The target is a DUF2642 domain-containing protein from an unclassified Geomicrobium.

Target sequence: MTINVNNINSTSLYQLLASLINENVQITTQFGIVIGAVLEVNSDYVVIQETDGALAFVRFTKIEVITDVIE

Starting nanobody, the first template: QVQLVESGGGLVQAGGSLRLSCAASGFTSLILSMGWYRQAPGKEREFVAAIKWFSGRTYYADSVKGRFTISRDNAKNTVYLQMNSLKPEDTAVYYCAVSVGPGVLRESDYDYWGQGTQVTVSS

Folding the sequences together gives this model.
């Protein structure tokens, strides 16, 4: 399932990402794609743990698309 | 206007099957989870099954695992409960519920509730 972030407000984005904690997602930004598990959700950014263990800090304002990852 | 329209309840013999449906409409917030609860006379309402709307991850009460299957149709905003191998102890009013928040397993996580549909399993 795919969500275009331009179609939702920041409260809905927070709630969606909070519901996905410990689940894998693909986050599309203007600078590229981040794939990993949602580790932590703050008021204006999300922390993604990538498969190599690296942490990506992604501001809500940089997120364009969120897609579920079925492996 | 938020609406939850339940259907599919009824009377069935033990060992039989029923399929419940719940169509959601009128939501302005994202639907994040949908689920089923049930309440038998004289008992507290209990969790049956839930599905996270975005990921499709499912959760079941131990008493229904292997017999009940929750599924969704994203295009119709509809959740289904396929109930197989029904037992008299499955007799209850079944409630559809919707969460617009992040939780899925607690009754308090659900913000909107249907009117309920009766399921009666005769021996």

Every structure and every outcome below is computed, not measured: each effect on binding is judged by how a structure prediction model scored the modelled interface.

Relative to the template, Ser29→Asn in the nanobody's first binding loop (CDR1) is predicted to make an equivalent binder of the target. Residues are counted sequentially along each chain, so this is simply the 29th residue of the nanobody. In the model, Ser29 has no steady contact with the target, and neither does Asn29. Asparagine brings a larger, more polar side chain, but here it finds no partner, which probably explains the flat result. The template keeps Ser29.

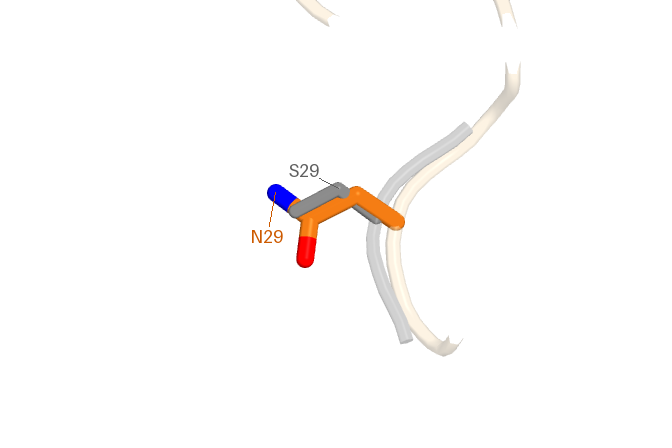
Ser29→Asn in close-up, with the old side chain in gray and the new one in orange; target residues would be blue, but none is close enough to be drawn. Dashes in these pictures mark polar contacts in a single prediction; the discussion ignores those that don't recur across predictions.

Engineered into the template, the Gly101→Tyr substitution in CDR3 is predicted to preserve binding to the target. Gly101 has no side chain to offer and only grazes the target's Gln15. Tyr101 lays a large aromatic ring against that same glutamine, and the binder's Leu30 also picks up a contact with the target's Leu16. The extra contact brings no predicted gain, perhaps because a polar, flexible glutamine offers an aromatic ring little to hold. The template keeps Gly101.

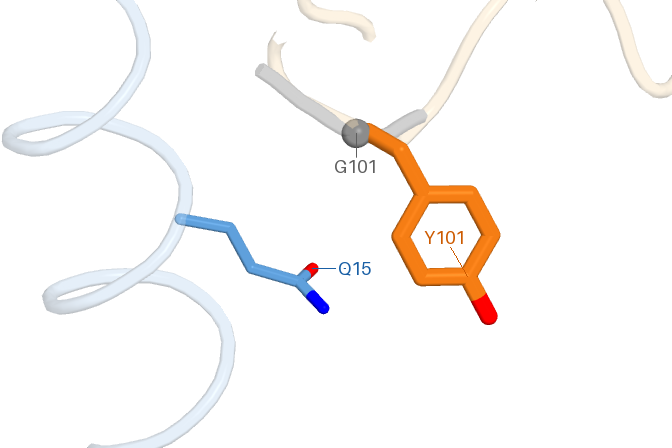
Gly101→Tyr in close-up, with the target's Gln15.

As long as Trp53→Ile is included, the binder is expected to outbind the template. Residue 53 sits in CDR2, where the tryptophan packs against the target's Met1. The isoleucine packs there too, so the main contact survives a large cut in size. Nearby, the binder's Leu30 gives up its contact with the target's Ile8 and gains one with Leu16. A compact, greasy side chain may simply suit Met1 better than a bulky aromatic one, though the contacts alone don't settle it. Ile53 is carried forward into the template.

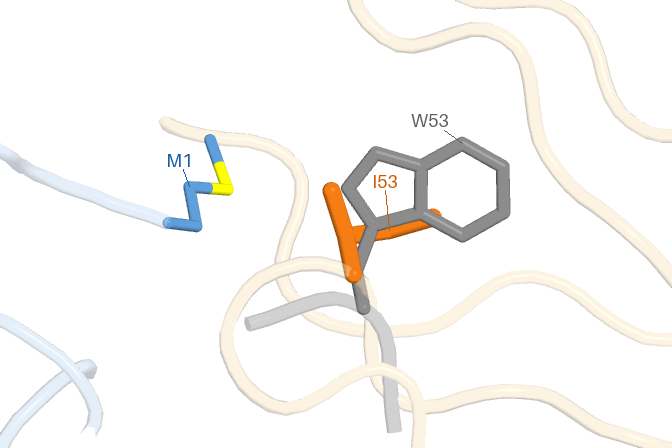
Trp53→Ile in close-up, with the target's Met1.

Ser29→Asn, now tried alongside Ile53, is probably indistinguishable from the template, according to the prediction. This time the contacts do change: Ser29 only brushes the target's Ser12, while Asn29 forms a hydrogen bond to the target's Asn9. Two polar side chains make a natural pair, yet the new bond doesn't shift the predicted binding. A single hydrogen bond at the surface may be worth little by itself. The template keeps Ser29.

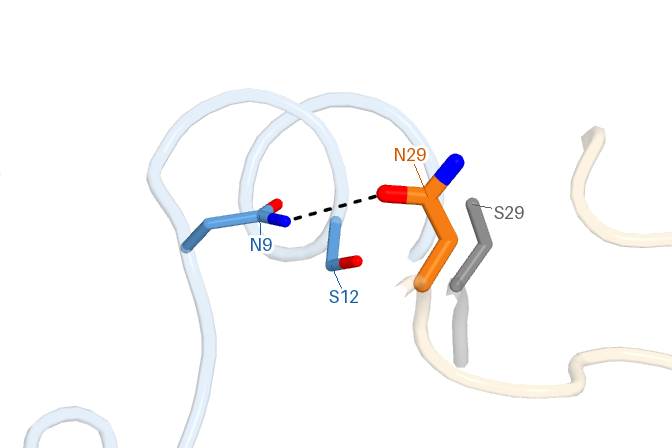
Ser29→Asn in close-up on the Ile53 template, with the target's Asn9 and Ser12.

Relative to the template, Phe54→Gln in CDR2 is predicted to make a far poorer binder of the target. Phe54 touches more of the target than any other binder residue, packing against Met1, Ile3, Leu16, Leu20, Ile66, Thr67 and Asp68. With Gln54, the model no longer places the nanobody on the target with any confidence, so there are no new contacts to read. The likely reason is polarity: glutamine is a poor substitute for an aromatic ring among so many greasy neighbours. The template keeps Phe54.

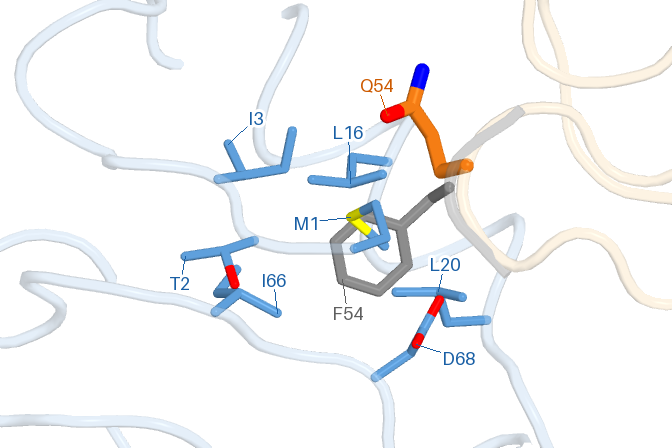
Phe54→Gln in close-up, with the target's Met1, Thr2, Ile3, Leu16, Leu20, Ile66 and Asp68.

Engineered into the template, the Ser55→Lys substitution in CDR2 is predicted to tighten binding to the target by a large margin. Ser55 is a small side chain that just grazes the target's Glu23 and Asp68. Lys55 reaches much further: it forms a salt bridge with Asp68, its side chain hydrogen-bonds to the backbone of Asn24 and Val69, and it packs against Leu20 and Asp68. The salt bridge to the target's Glu23 also changes hands, from the binder's Lys52 to its Arg57. A long, positively charged side chain plausibly suits this acidic part of the target. Lys55 joins Ile53 in the template.

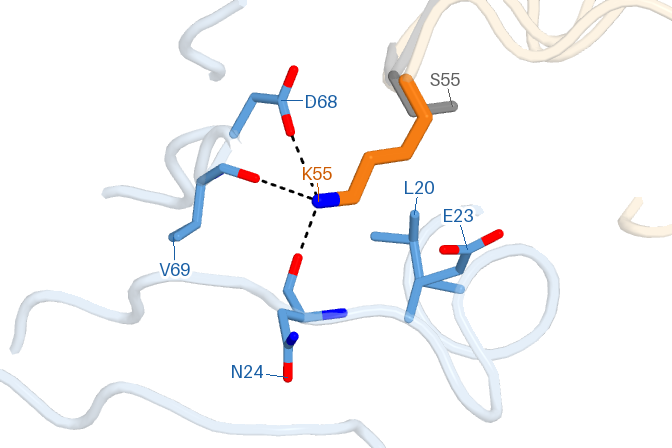
Ser55→Lys in close-up, with the target's Leu20, Glu23, Asn24, Asp68 and Val69.

As long as Phe54→Tyr is included, the binder is expected to underperform the template, and by a wide margin. Phe54 still makes the same broad set of contacts with the target, from Met1 and Ile3 through to Asp68. Tyrosine keeps the aromatic ring and adds only a hydroxyl group, yet the confident placement on the target is lost again. An inference that fits both this variant and the glutamine one is that added polarity is poorly tolerated among these mostly greasy residues. The template keeps Phe54.

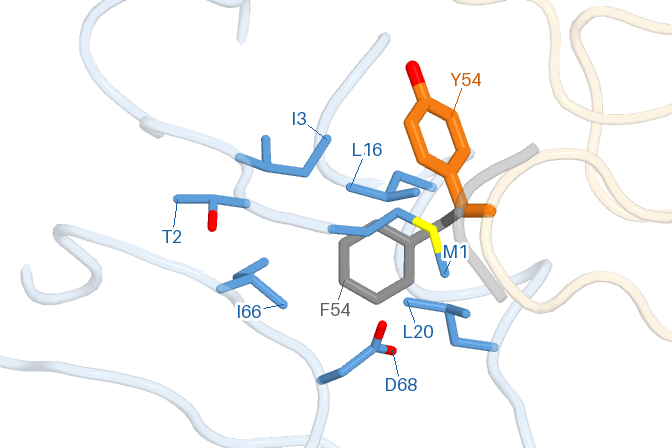
Phe54→Tyr in close-up, with the target's Met1, Thr2, Ile3, Leu16, Leu20, Ile66 and Asp68.

Leu30→Asn, in CDR1, is probably much looser than the template, according to the prediction. In the template, Leu30 packs against the target's Ile3 and Leu16, and its backbone hydrogen-bonds to Ser12. Asn30 makes only faint contact with Ile3, Ile8 and Ser12, and the backbone hydrogen bond is gone. Asparagine is polar where leucine is greasy, so it probably gains little from sitting beside Ile3 and Leu16. The template keeps Leu30.

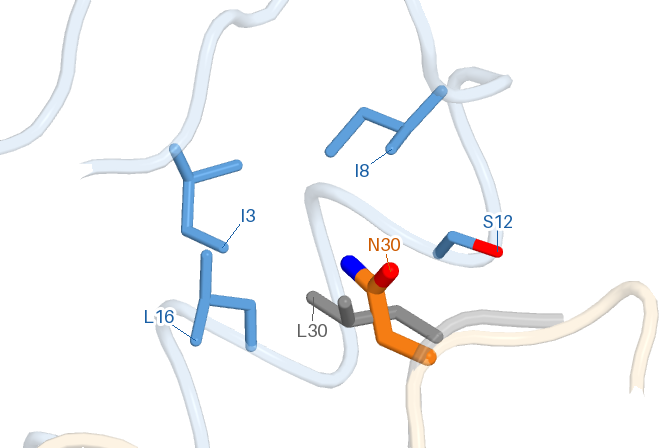
Leu30→Asn in close-up, with the target's Ile3, Ile8, Ser12 and Leu16.

Relative to the template, which now carries both Ile53 and Lys55, Ser29→Asn is predicted to make a better binder of the target. The local change matches the one seen with Ile53 alone: a faint touch on the target's Ser12 gives way to a hydrogen bond with Asn9. What differs is the outcome. The benefit seems to depend on the rest of the interface, perhaps on Lys55 being present, but the contacts don't show why. Asn29 is carried forward, so the template now holds Asn29, Ile53 and Lys55.

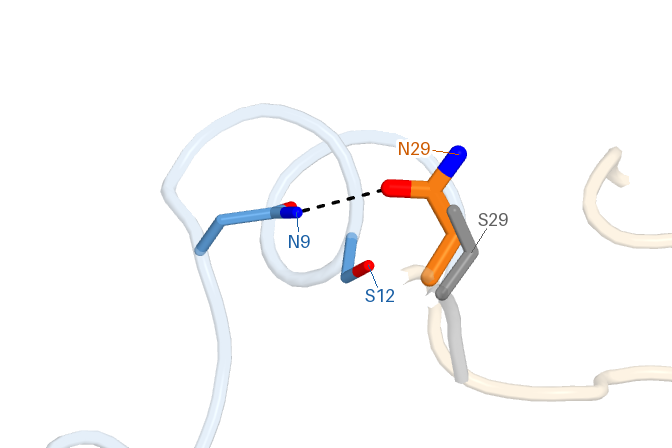
Ser29→Asn in close-up on the template with Ile53 and Lys55, with the target's Asn9 and Ser12.

Engineered into the template, the Leu30→Pro substitution is predicted to loosen binding to the target severely. Pro30 packs against the target's Ile8 and Ser12, giving up Ile3, Leu16 and the backbone hydrogen bond to Ser12. Its neighbour Asn29 moves its hydrogen bond from the target's Asn9 to Ser12, and Lys55 gains a contact with Glu23. Proline is greasy but short and rigid, so it probably can't fill leucine's role here. The template keeps Leu30.

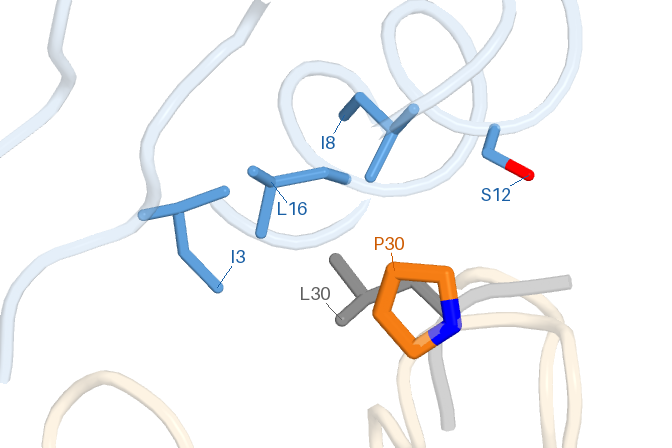
Leu30→Pro in close-up, with the target's Ile3, Ile8, Ser12 and Leu16.

As long as Lys55→Ala is included, the binder is expected to underperform the template by a wide margin. This substitution strips away everything the lysine does: the salt bridge with the target's Asp68, the hydrogen bonds to the backbone of Asn24 and Val69, and the packing on Leu20 and Asp68. Ala55 merely grazes Leu20. Alanine has neither the charge nor the length to replace these contacts, which fits the large gain seen when lysine first arrived. The template keeps Lys55.

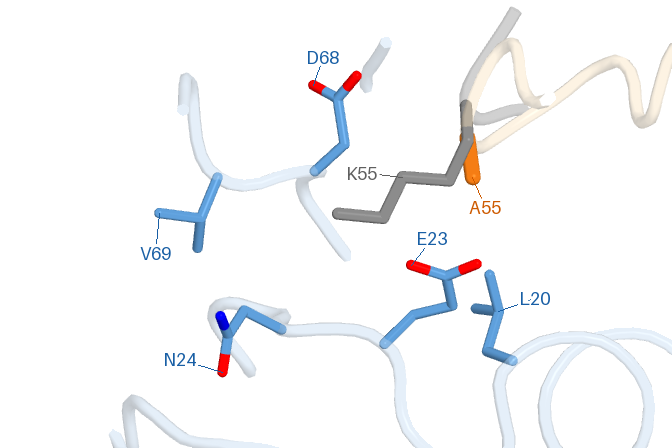
Lys55→Ala in close-up, with the target's Leu20, Glu23, Asn24, Asp68 and Val69.

Leu30→Ile is probably looser than the template, according to the prediction, though the drop is smaller than with asparagine or proline. Ile30 keeps its packing on the target's Ile3 and its backbone hydrogen bond to Ser12, but it trades Leu16 for Ser12 as a packing partner. Elsewhere, Lys55 gains a contact with Glu23, and the binder's framework residue Asn74 lets go of Met1. Isoleucine is as greasy as leucine but branches differently, so shape may matter here; all three replacements at this position lose the packing on Leu16. The template keeps Leu30.

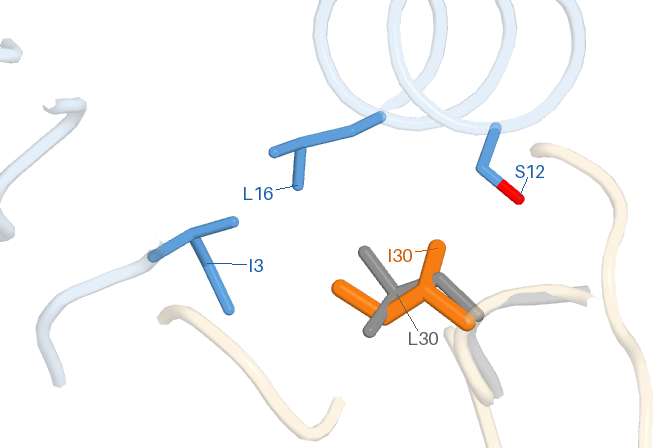
Leu30→Ile in close-up, with the target's Ile3, Ser12 and Leu16.

Relative to the template, Leu32→Tyr in CDR1 is predicted to make a far poorer binder of the target. Leu32 packs against the target's Gln15 and Leu16. With Tyr32, the model finds no placement it can trust, so the replacement's own contacts can't be described. Tyrosine is bulkier than leucine and carries a polar hydroxyl, and either feature could be at fault. The template keeps Leu32.

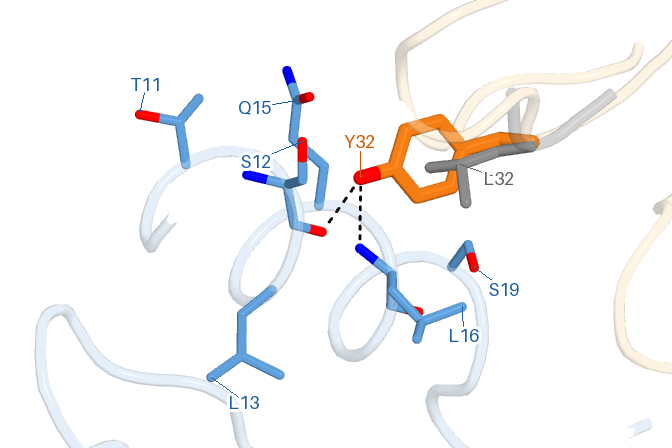
Leu32→Tyr in close-up, with the target's Thr11, Ser12, Leu13, Gln15, Leu16 and Ser19.

Engineered into the template, the Arg57→Lys substitution in CDR2 is predicted to preserve binding to the target. Arg57 forms a salt bridge with the target's Glu23, whereas Lys57, despite carrying the same positive charge, has no steady contact with the target. Losing the salt bridge without a predicted penalty suggests that it adds little here. The template keeps Arg57.

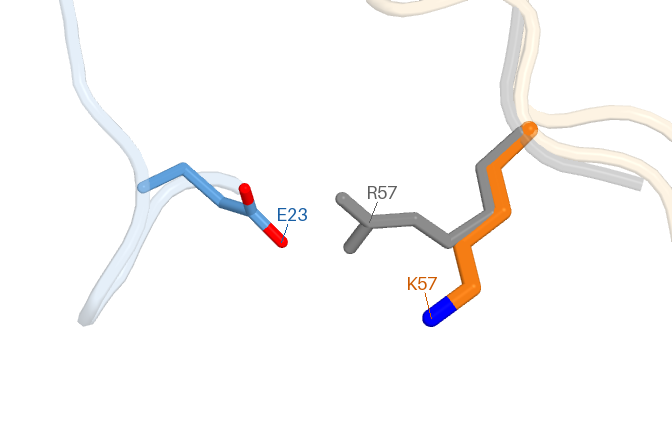
Arg57→Lys in close-up, with the target's Glu23.

As long as Phe54→Ala is included, the binder is expected to underperform the template by a wide margin. Phe54 is still packed among the target's Met1, Ile3, Leu16, Leu20, Ile66, Thr67 and Asp68. Alanine is nonpolar, so polarity can't be the trouble this time, yet confident placement on the target disappears once more. Size is the likelier cause: alanine is too small to replace the ring. The template keeps Phe54.

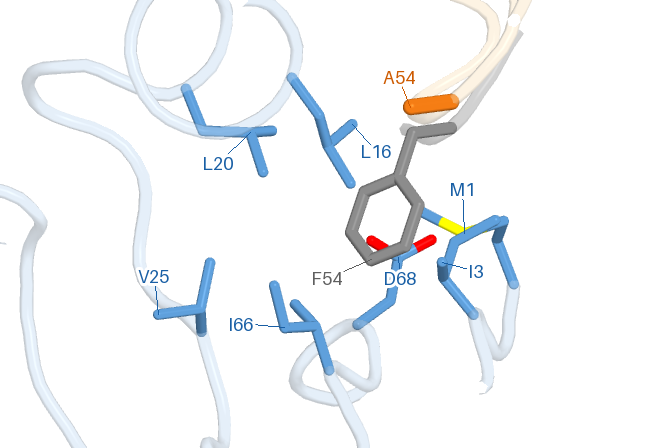
Phe54→Ala in close-up, with the target's Met1, Ile3, Leu16, Leu20, Val25, Ile66 and Asp68.

Thr28→Ser in CDR1 is probably indistinguishable from the template, according to the prediction. Both side chains only graze the target's Asn9, and they differ by a single methyl group. The binder's Asn74 loses its packing on the target's Met1, with no visible cost. So small a change at the edge of the contact area plausibly matters little. The template keeps Thr28.

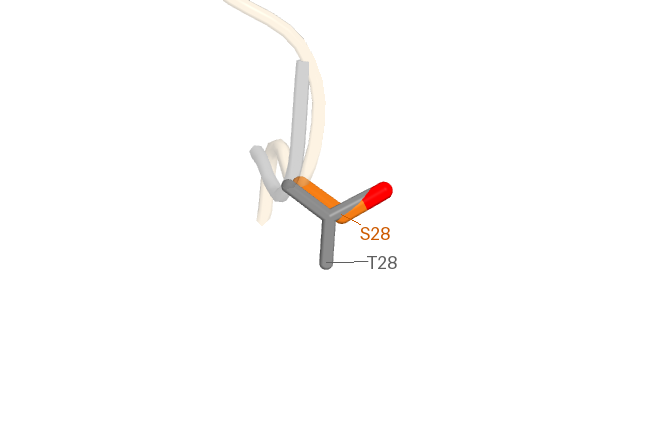
Thr28→Ser in close-up, where no target residue is close enough to be drawn.

The best design overall differs from the starting nanobody by Ser29→Asn + Trp53→Ile + Ser55→Lys, and is predicted to bind far better than it, with a confidently modelled interface.

Final nanobody: QVQLVESGGGLVQAGGSLRLSCAASGFTNLILSMGWYRQAPGKEREFVAAIKIFKGRTYYADSVKGRFTISRDNAKNTVYLQMNSLKPEDTAVYYCAVSVGPGVLRESDYDYWGQGTQVTVSS

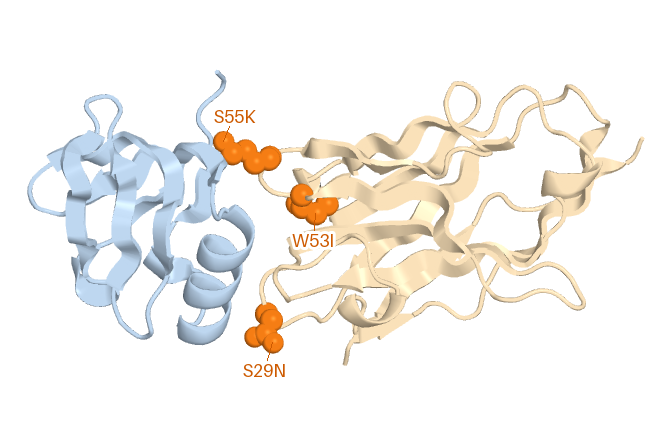
The whole final complex, with the target in pale blue, the nanobody in pale orange, and the side chains that differ from the start shown as orange spheres.

Taken together, the predictions favor a binder that puts a greasy core against this target and a positive charge beside it. Phenylalanine at position 54 is the centerpiece, set among the target's Met1, Ile3, Leu16, Leu20 and Ile66; glutamine, tyrosine and alanine all fail there, so the position appears to want a full-sized aromatic ring without added polarity. Leucine is favored at position 30, where asparagine and proline cost much and even isoleucine costs something, and at position 32, where only tyrosine has been tried. Position 55 wants a long, positively charged side chain to meet the target's Asp68, since serine and alanine both fall well short of lysine. At position 53, isoleucine is preferred to tryptophan against Met1.

Other positions call for more caution. Asparagine at 29 helps only in the template that already has Ile53 and Lys55, so its value depends on context. Positions 28, 57 and 101 tolerate the single substitution tried at each, which makes them poor places to look for large gains. Pro102 packs against the target's Ala18 and Ser19 but is never varied, so its importance remains open. The broader caution is that a new contact is not automatically a gain: Tyr101 adds one without benefit, and Lys57 loses one without harm. What the predictions favor most is protecting the greasy center and matching the target's acidic edge with positive charge.